Design review of a minibinder against BLOC-1 subunit 5

The starting design is a 68-residue, three-helix minibinder that lays its second and third helices along the helices of its target, biogenesis of lysosome-related organelles complex 1 subunit 5 from Serpula lacrymans var. lacrymans. All structures and binding effects here are computed predictions, plausible but unmeasured.

Target sequence: MADSVTMTPKMLNEGEITEGLFSKARENAVILTKDIDVYADQIHATIEKLFDLHSASQKNIDELMTHFKLLNESFESQLSIYPHFSEDVVSRRIAQSDAAYYTLQAQSAENRKSRMKLMKNTKDRMDESKERQSLAVDASALIKHYKSLLIVSK

Starting design: SIEDIVKEIEEIKEEVDDPKAKKRIQRLVDLAKNHAEKANDPDVPEPLKEIIKQYIQDILETAEFIAS

Co-folded model of the target and the binder:
Amino acid sequence: MADSVTMTPKMLNEGEITEGLFSKARENAVILTKDIDVYADQIHATIEKLFDLHSASQKNIDELMTHFKLLNESFESQLSIYPHFSEDVVSRRIAQSDAAYYTLQAQSAENRKSRMKLMKNTKDRMDESKERQSLAVDASALIKHYKSLLIVSK
Amino acid sequence: SIEDIVKEIEEIKEEVDDPKAKKRIQRLVDLAKNHAEKANDPDVPEPLKEIIKQYIQDILETAEFIAS
Repeated sequence: MADSVTMTPKMLNEGEITEGLFSKARENAVILTKDIDVYADQIHATIEKLFDLHSASQKNIDELMTHFKLLNESFESQLSIYPHFSEDVVSRRIAQSDAAYYTLQAQSAENRKSRMKLMKNTKDRMDESKERQSLAVDASALIKHYKSLLIVSK
Repeated sequence: SIEDIVKEIEEIKEEVDDPKAKKRIQRLVDLAKNHAEKANDPDVPEPLKEIIKQYIQDILETAEFIAS
């Protein structure tokens, strides 16, 4: 019963070893495909975050332009009523404008820092994925070569 | 100049073959053009125009990332 299976273990083992190599190669291809899908999702998520940061920058500019327009209209209205209006009002408007520009520059710098960090982290993960993909391709080529040698020897 | 930076973003879009990446870079072109229109408003002070130029430069960096 078990002896006929055991007594042909060389031919059975060679067939199982060859099928095991092909099954392992198929498993590695599935793992590589899944890794590619994960990195594609990661890149997509990073790009959407970058768009979110650009949208925040657009919102900040729009708010500053609105604020500046309202201040300018108020200033022009005051000057038209009081043509000898004091230099203090002019100085305050300039100071408010300078403070708003400084604040926007600081927000822009924080936004840029966040973008650079996201892009660097994504690039590092892409480089790791390319290295694993290269190793998987090399392993697949070696398995194909070994399979070729097995066929020839038979 | 701002126009030169927007043109550079458009050139990156045209060099990209991947349709998904090209669509994403087109979104960045549209955003950069919107910013450029704001900078052309004659009531905009020069310091604000420089800040807008920096944001358009930041958009170029993102386009370069998508194209890579």

On binder helix 2, R24, R27 and L28 gather around target F51, and K38 pairs with target D62. On helix 3, P47, L48 and I51 meet target Y101, while D58 and E61 form salt bridges with target R112 and R115. Binder T62 hydrogen-bonds to target H54, and F65 rests against target T46, L50, M119 and T122. Each step mutates the parent, meaning the best binder so far.

Step 1 changes D to N at position 41 and scores about level with the parent, which is retained. Neither side chain makes a steady target contact from this loop. Binder P45 loses its contact with target F68 at no evident cost.

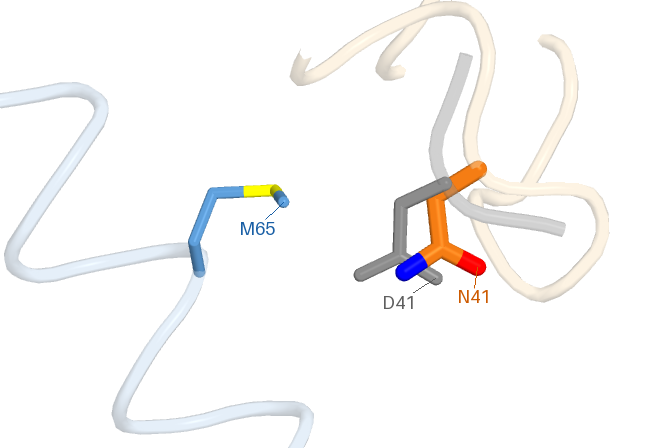
D to N at position 41 near target M65, with the old side chain gray, the new one orange and the target's residues blue. Each close-up shows one of several predicted models, with close polar atoms joined by dashes; the text counts only contacts that most of the models share.

Step 2 combines R to Y at position 24, L to M at position 31 and P to K at position 47, and it outperforms the parent in silico. Y24 keeps the arginine's hydrogen bond to target H44 and its packing against I47 and F51. M31 still touches target H54 but trades Q58 for F51, and K47 stays on target Y101. Fuller packing around target F51 may help, though no mutation can be credited alone. All three are carried forward.

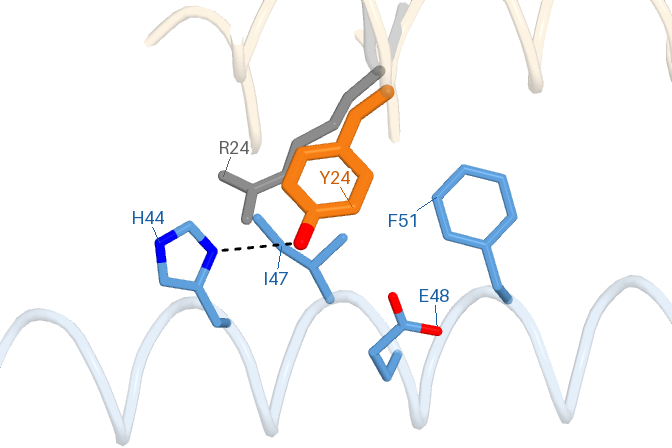
R to Y at position 24, with target H44, I47, E48 and F51.

In step 3, I to M at position 2, E to K at position 15 and T to V at position 62 are predicted to diminish binding greatly. The variant cannot be placed reliably and is dropped. Of these positions, only 62 had steady target contacts, and valine lacks the hydroxyl to bond with target H54, making it a plausible but unproven cause.

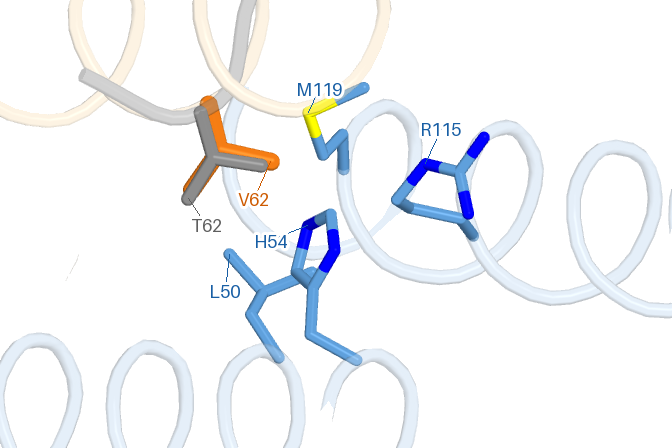
T to V at position 62, with target L50, H54, R115 and M119.

Step 4, D to W at position 58, is expected to reduce affinity and is not kept. Tryptophan lies against target S108, R112 and R115 but gives up the aspartate's salt bridges to those arginines. Binder K47 gains a salt bridge to target D98, yet the result suggests that the arginine patch prefers an opposite charge to bulk.

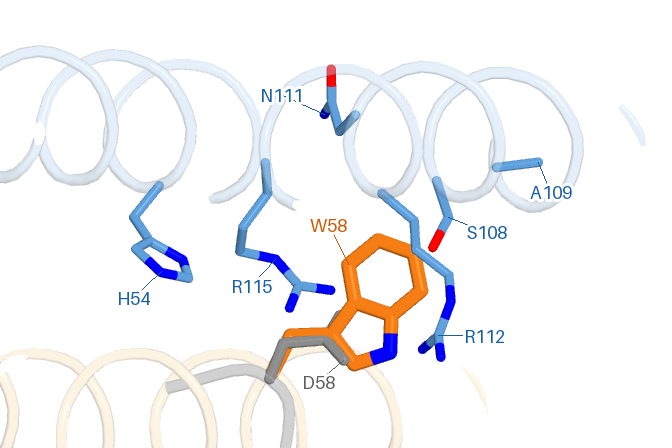
D to W at position 58, with target residues including S108, R112 and R115.

Step 5 makes Y to R at position 24, K to P at position 47 and Y to A at position 55, and scores far below the parent. It is discarded, with no dependable pose to interpret. It undoes part of step 2 while removing a ring that touched target S57, I61 and S108, and these effects cannot be separated.

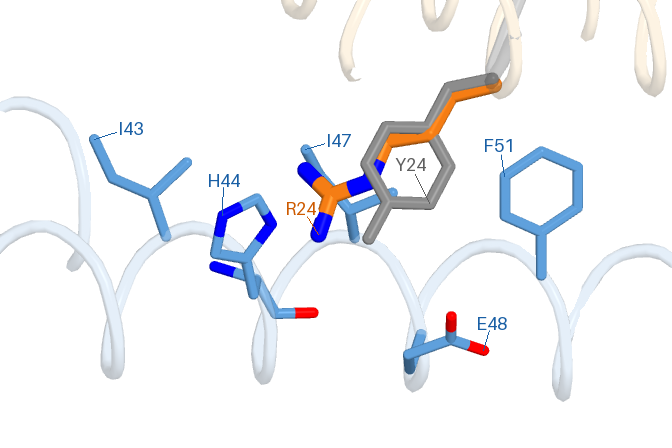
Y to R at position 24, overlaid on the parent's pose beside target H44, I47, E48 and F51.

With L to I at position 28, step 6 leaves predicted binding essentially unchanged. Both isomers touch target F51, which seems indifferent to where this side chain branches. The parent keeps L28.

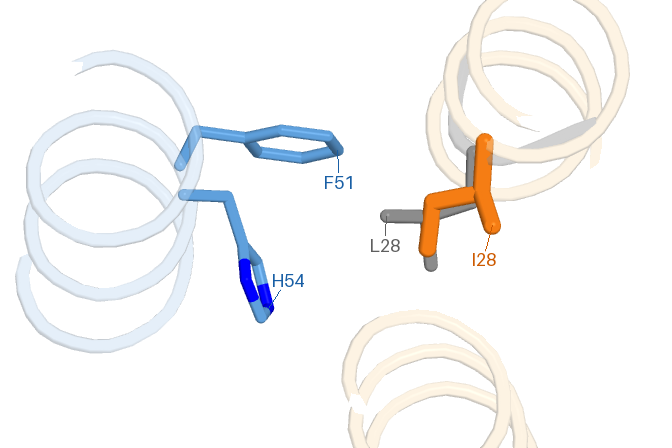
L to I at position 28, with target F51 and H54.

Step 7, A to K at position 21, is predicted to boost binding and becomes the parent. Neither residue touches the target steadily from this spot on helix 2, so the contacts do not explain the gain.

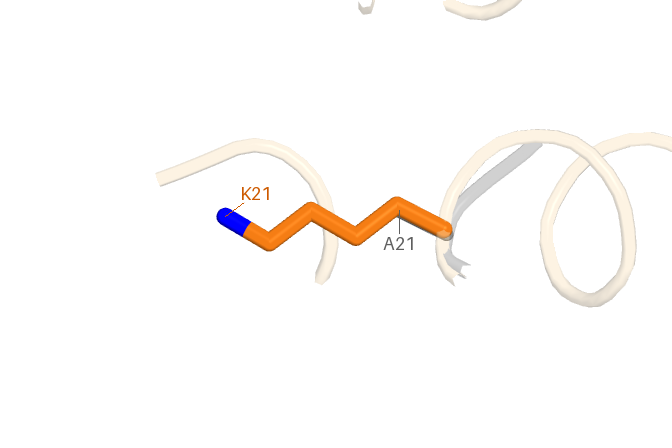
A to K at position 21, with no target residue near enough to draw.

Step 8 pairs R to K at position 27 with L to A at position 48, and is expected to give a much weaker binder. K27 preserves the contact with target F51. L48, however, was nestled against target I61, F68 and Y101, whereas alanine only grazes Y101. Lost hydrophobic packing is the likelier cause, and neither mutation is kept.

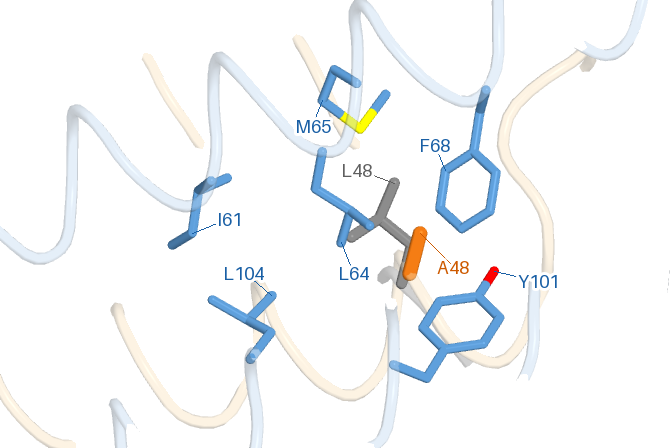
L to A at position 48, with target I61, L64, M65, F68, Y101 and L104.

Step 9 introduces M to R at position 31, L to T at position 48 and I to T at position 66. It underperforms severely in silico and is set aside, its placement uncertain. In the parent, these side chains cover target residues including F51, I61 and I47, respectively, so making them all more polar probably weakens packing along the interface.

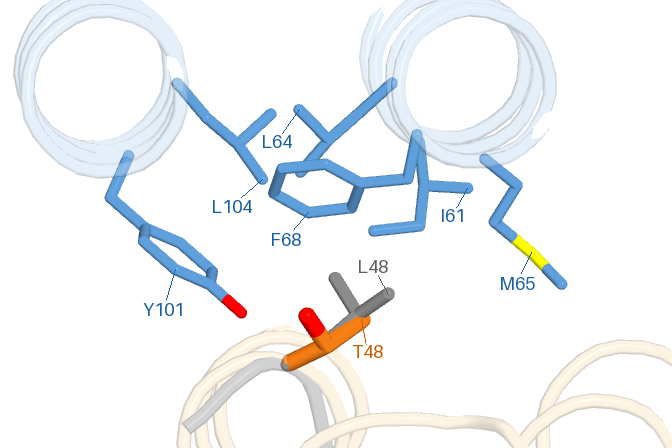
L to T at position 48, overlaid on the parent's pose near target I61, M65, F68 and Y101.

In step 10, Y to L at position 24 and R to P at position 27 score far below the parent and are rejected. L24 reaches only target I47, losing the hydrogen bond to H44 and the contact with F51. P27 still touches target F51, but proline may strain helix 2. Either mutation could be responsible.

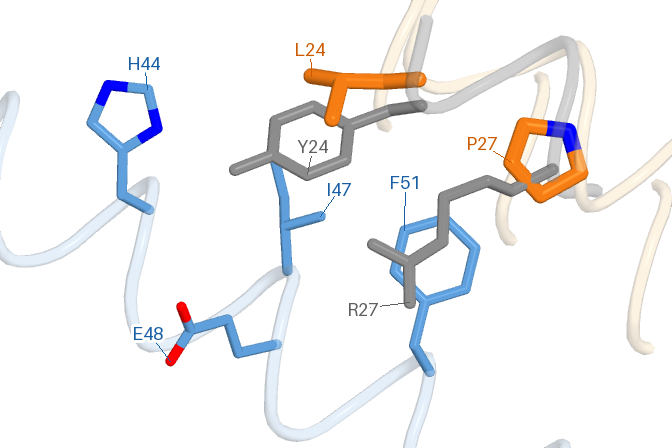
Y to L at position 24 and R to P at position 27, with target H44, I47, E48 and F51.

Step 11, Y to F at position 24, is predicted to diminish binding. The ring still meets target I47 and F51, but the hydrogen bond to H44 disappears. Since only the hydroxyl is removed, it appears to contribute here, and Y24 stays.

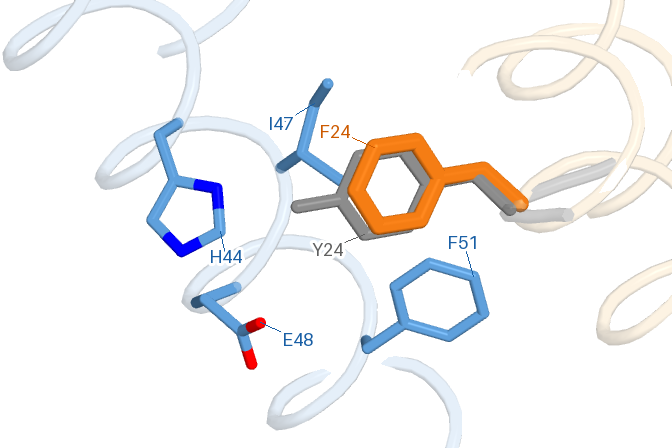
Y to F at position 24, with target H44, I47, E48 and F51.

Step 12 changes H to N at position 35 and roughly ties with the parent in silico, so it is not adopted. Packing against target Q58 becomes a hydrogen bond. Binder Y55 also gains a bond to the backbone of target H54, perhaps offset by losses such as binder L48 leaving target I61.

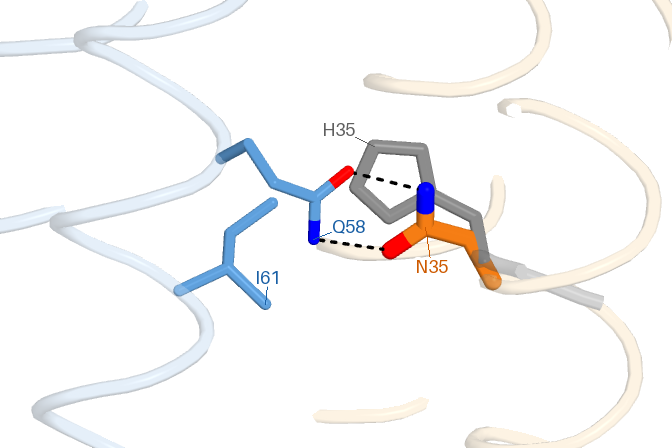
H to N at position 35, with target Q58 and I61.

Step 13 brings together Y to R at position 24, K to P at position 47 and Y to H at position 55, and is expected to reduce affinity sharply. No trustworthy pose emerges, and the parent stands. Because it shares its reversions with step 5, neither step isolates the role of position 55.

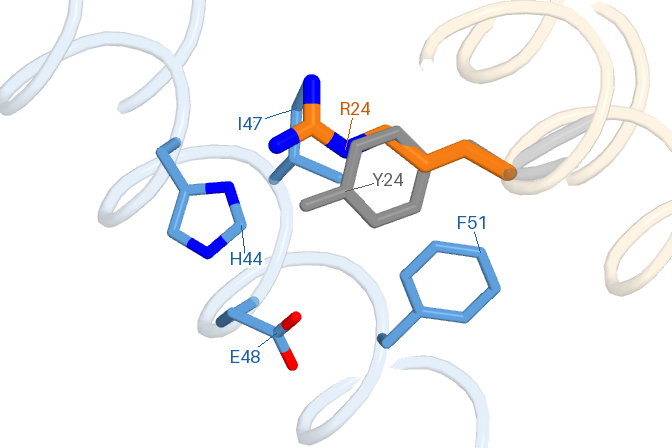
Y to R at position 24, superimposed on the parent's pose with target H44, I47, E48 and F51.

In step 14, H to N at position 35 and A to V at position 36 are expected to enhance affinity, and both are carried forward. N35 again bonds to target Q58, and binder D41 gains a salt bridge to target K69. As N35 alone made no clear difference, V36 seems to matter, by itself or in combination. Like the alanine before it, it has no steady target contact, so it may act by adjusting the nearby loop.

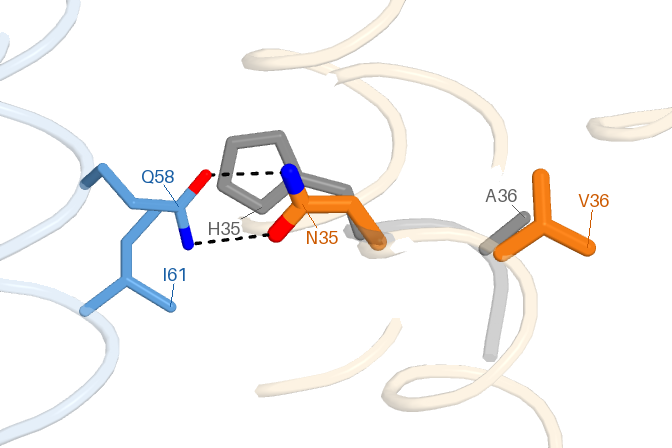
H to N at position 35 and A to V at position 36, with target Q58 and I61.

Step 15, K to W at position 47 with Y to V at position 55, scores below the parent and is dropped. W47 spreads beyond target Y101 to L64, F68 and A100. V55 retains target I61 but loses S57, Q58 and H54, including the backbone hydrogen bond. Whether the cost comes from the new bulk, the lost contacts or valine's poor fit in a helix is unresolved.

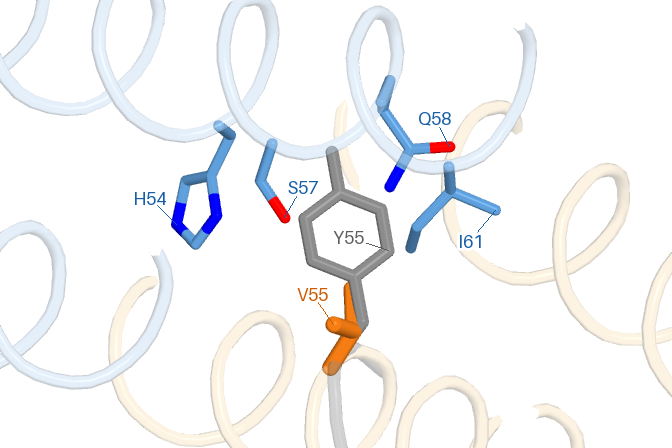
Y to V at position 55, with target H54, S57, Q58 and I61.

Step 16 makes L to F at position 28, K to E at position 47 and Q to V at position 54, with predicted affinity about the same. F28 adds target H54 to its contact with F51, E47 remains on target Y101, and V54 gives up a glancing touch on target R112. Binder Y24 loses its bond to target H44, and binder E61 its bridge to target R115, so gains and losses may cancel. The parent is unchanged.

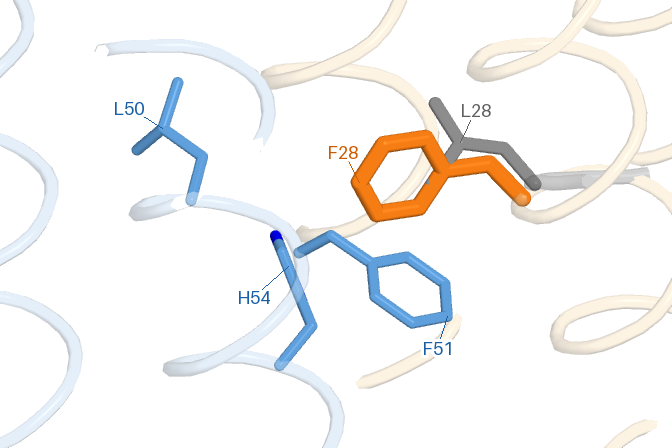
L to F at position 28, with target L50, F51 and H54.

Step 17 combines R to K at position 27 and Y to A at position 55, and scores on a par with the parent, which is retained. K27 keeps target F51 but loses the salt bridge to E48, while A55 only brushes target S57, Q58 and I61. Despite its broad contacts, Y55 seems dispensable in this parent, which cautions against blaming earlier losses on its removal alone.

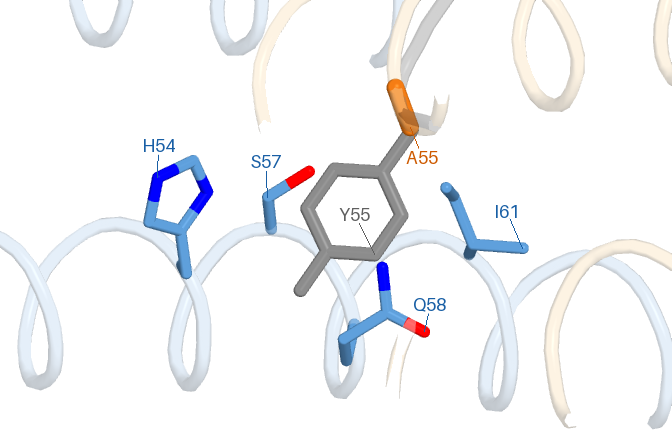
Y to A at position 55, with target H54, S57, Q58 and I61.

In step 18, M to L at position 31, L to V at position 48 and T to I at position 62 underperform by a wide margin in silico. L31 keeps target F51 but loses H54, and V48 shifts from target M65 to L64. I62 touches target L50 and H54 without the threonine's hydrogen bond. Each could contribute, and none is kept.

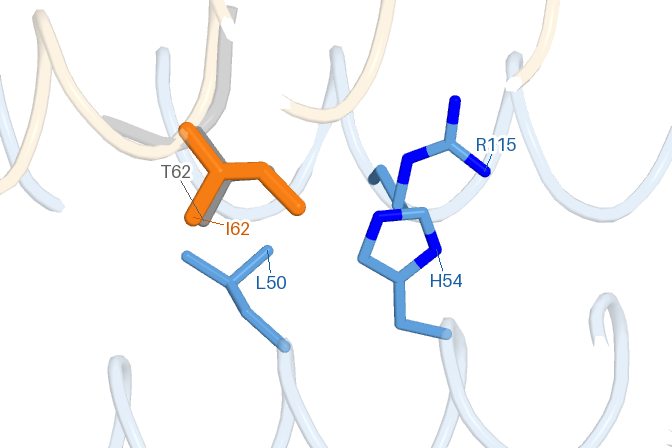
T to I at position 62, with target L50, H54 and R115.

Step 19, T to L at position 62, is expected to give a far weaker binder and is rejected. Leucine still lies against target L50 and H54 but cannot hydrogen-bond to the histidine. Binder E61 also loses target R115, and binder F65 loses target T46. This suggests that the site needs threonine's hydroxyl and perhaps its compactness, consistent with the valine and isoleucine variants.

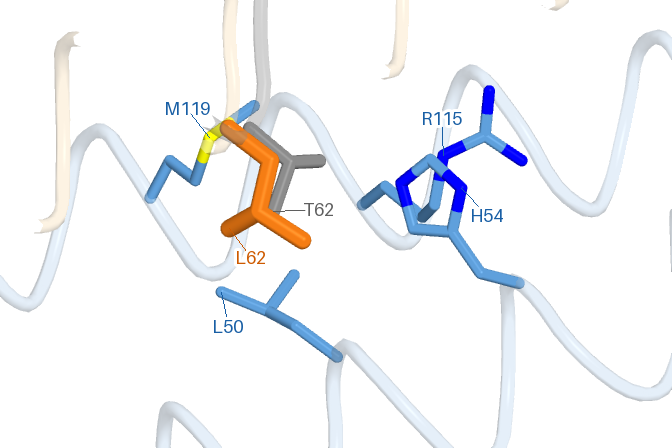
T to L at position 62, with target L50, H54, R115 and M119.

The best design is that of step 14, which scores far above the start and has a confidently predicted interface. It differs from the start at K21, Y24, M31, N35, V36 and K47.

Final design: SIEDIVKEIEEIKEEVDDPKKKKYIQRLVDMAKNNVEKANDPDVPEKLKEIIKQYIQDILETAEFIAS

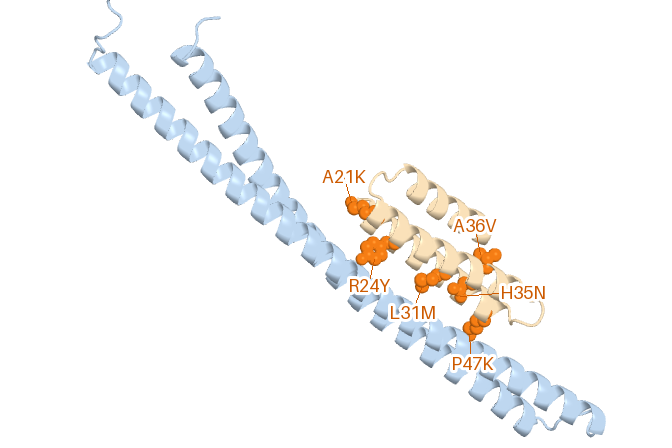
The final complex, with the target pale blue, the binder pale orange and side chains that differ from the start as orange spheres.

The predictions favor a binder with a hydrophobic face and well-placed polar groups. The clearest preferences are threonine at position 62 for target H54, tyrosine at 24 to cover target I47 and F51 while bonding to H44 and E48, and an acidic residue at 58 facing target R112 and R115. Combined mutations also point to leucine at 48, near target M65, and methionine at 31, against target F51 and H54. Binder K38 and E61 supply further salt bridges and I51, F65 and I66 further packing, though none was tested alone. Binder K21 and the N35 and V36 pair are favored for less obvious reasons.

There appears to be some freedom at binder positions 28 and 47 and, depending on context, 55. The predictions argue against purely hydrophobic residues at 24 or 62, a bulky aromatic at 58 and, less certainly, smaller side chains at 48, proline within helix 2, or several polar replacements on the hydrophobic face.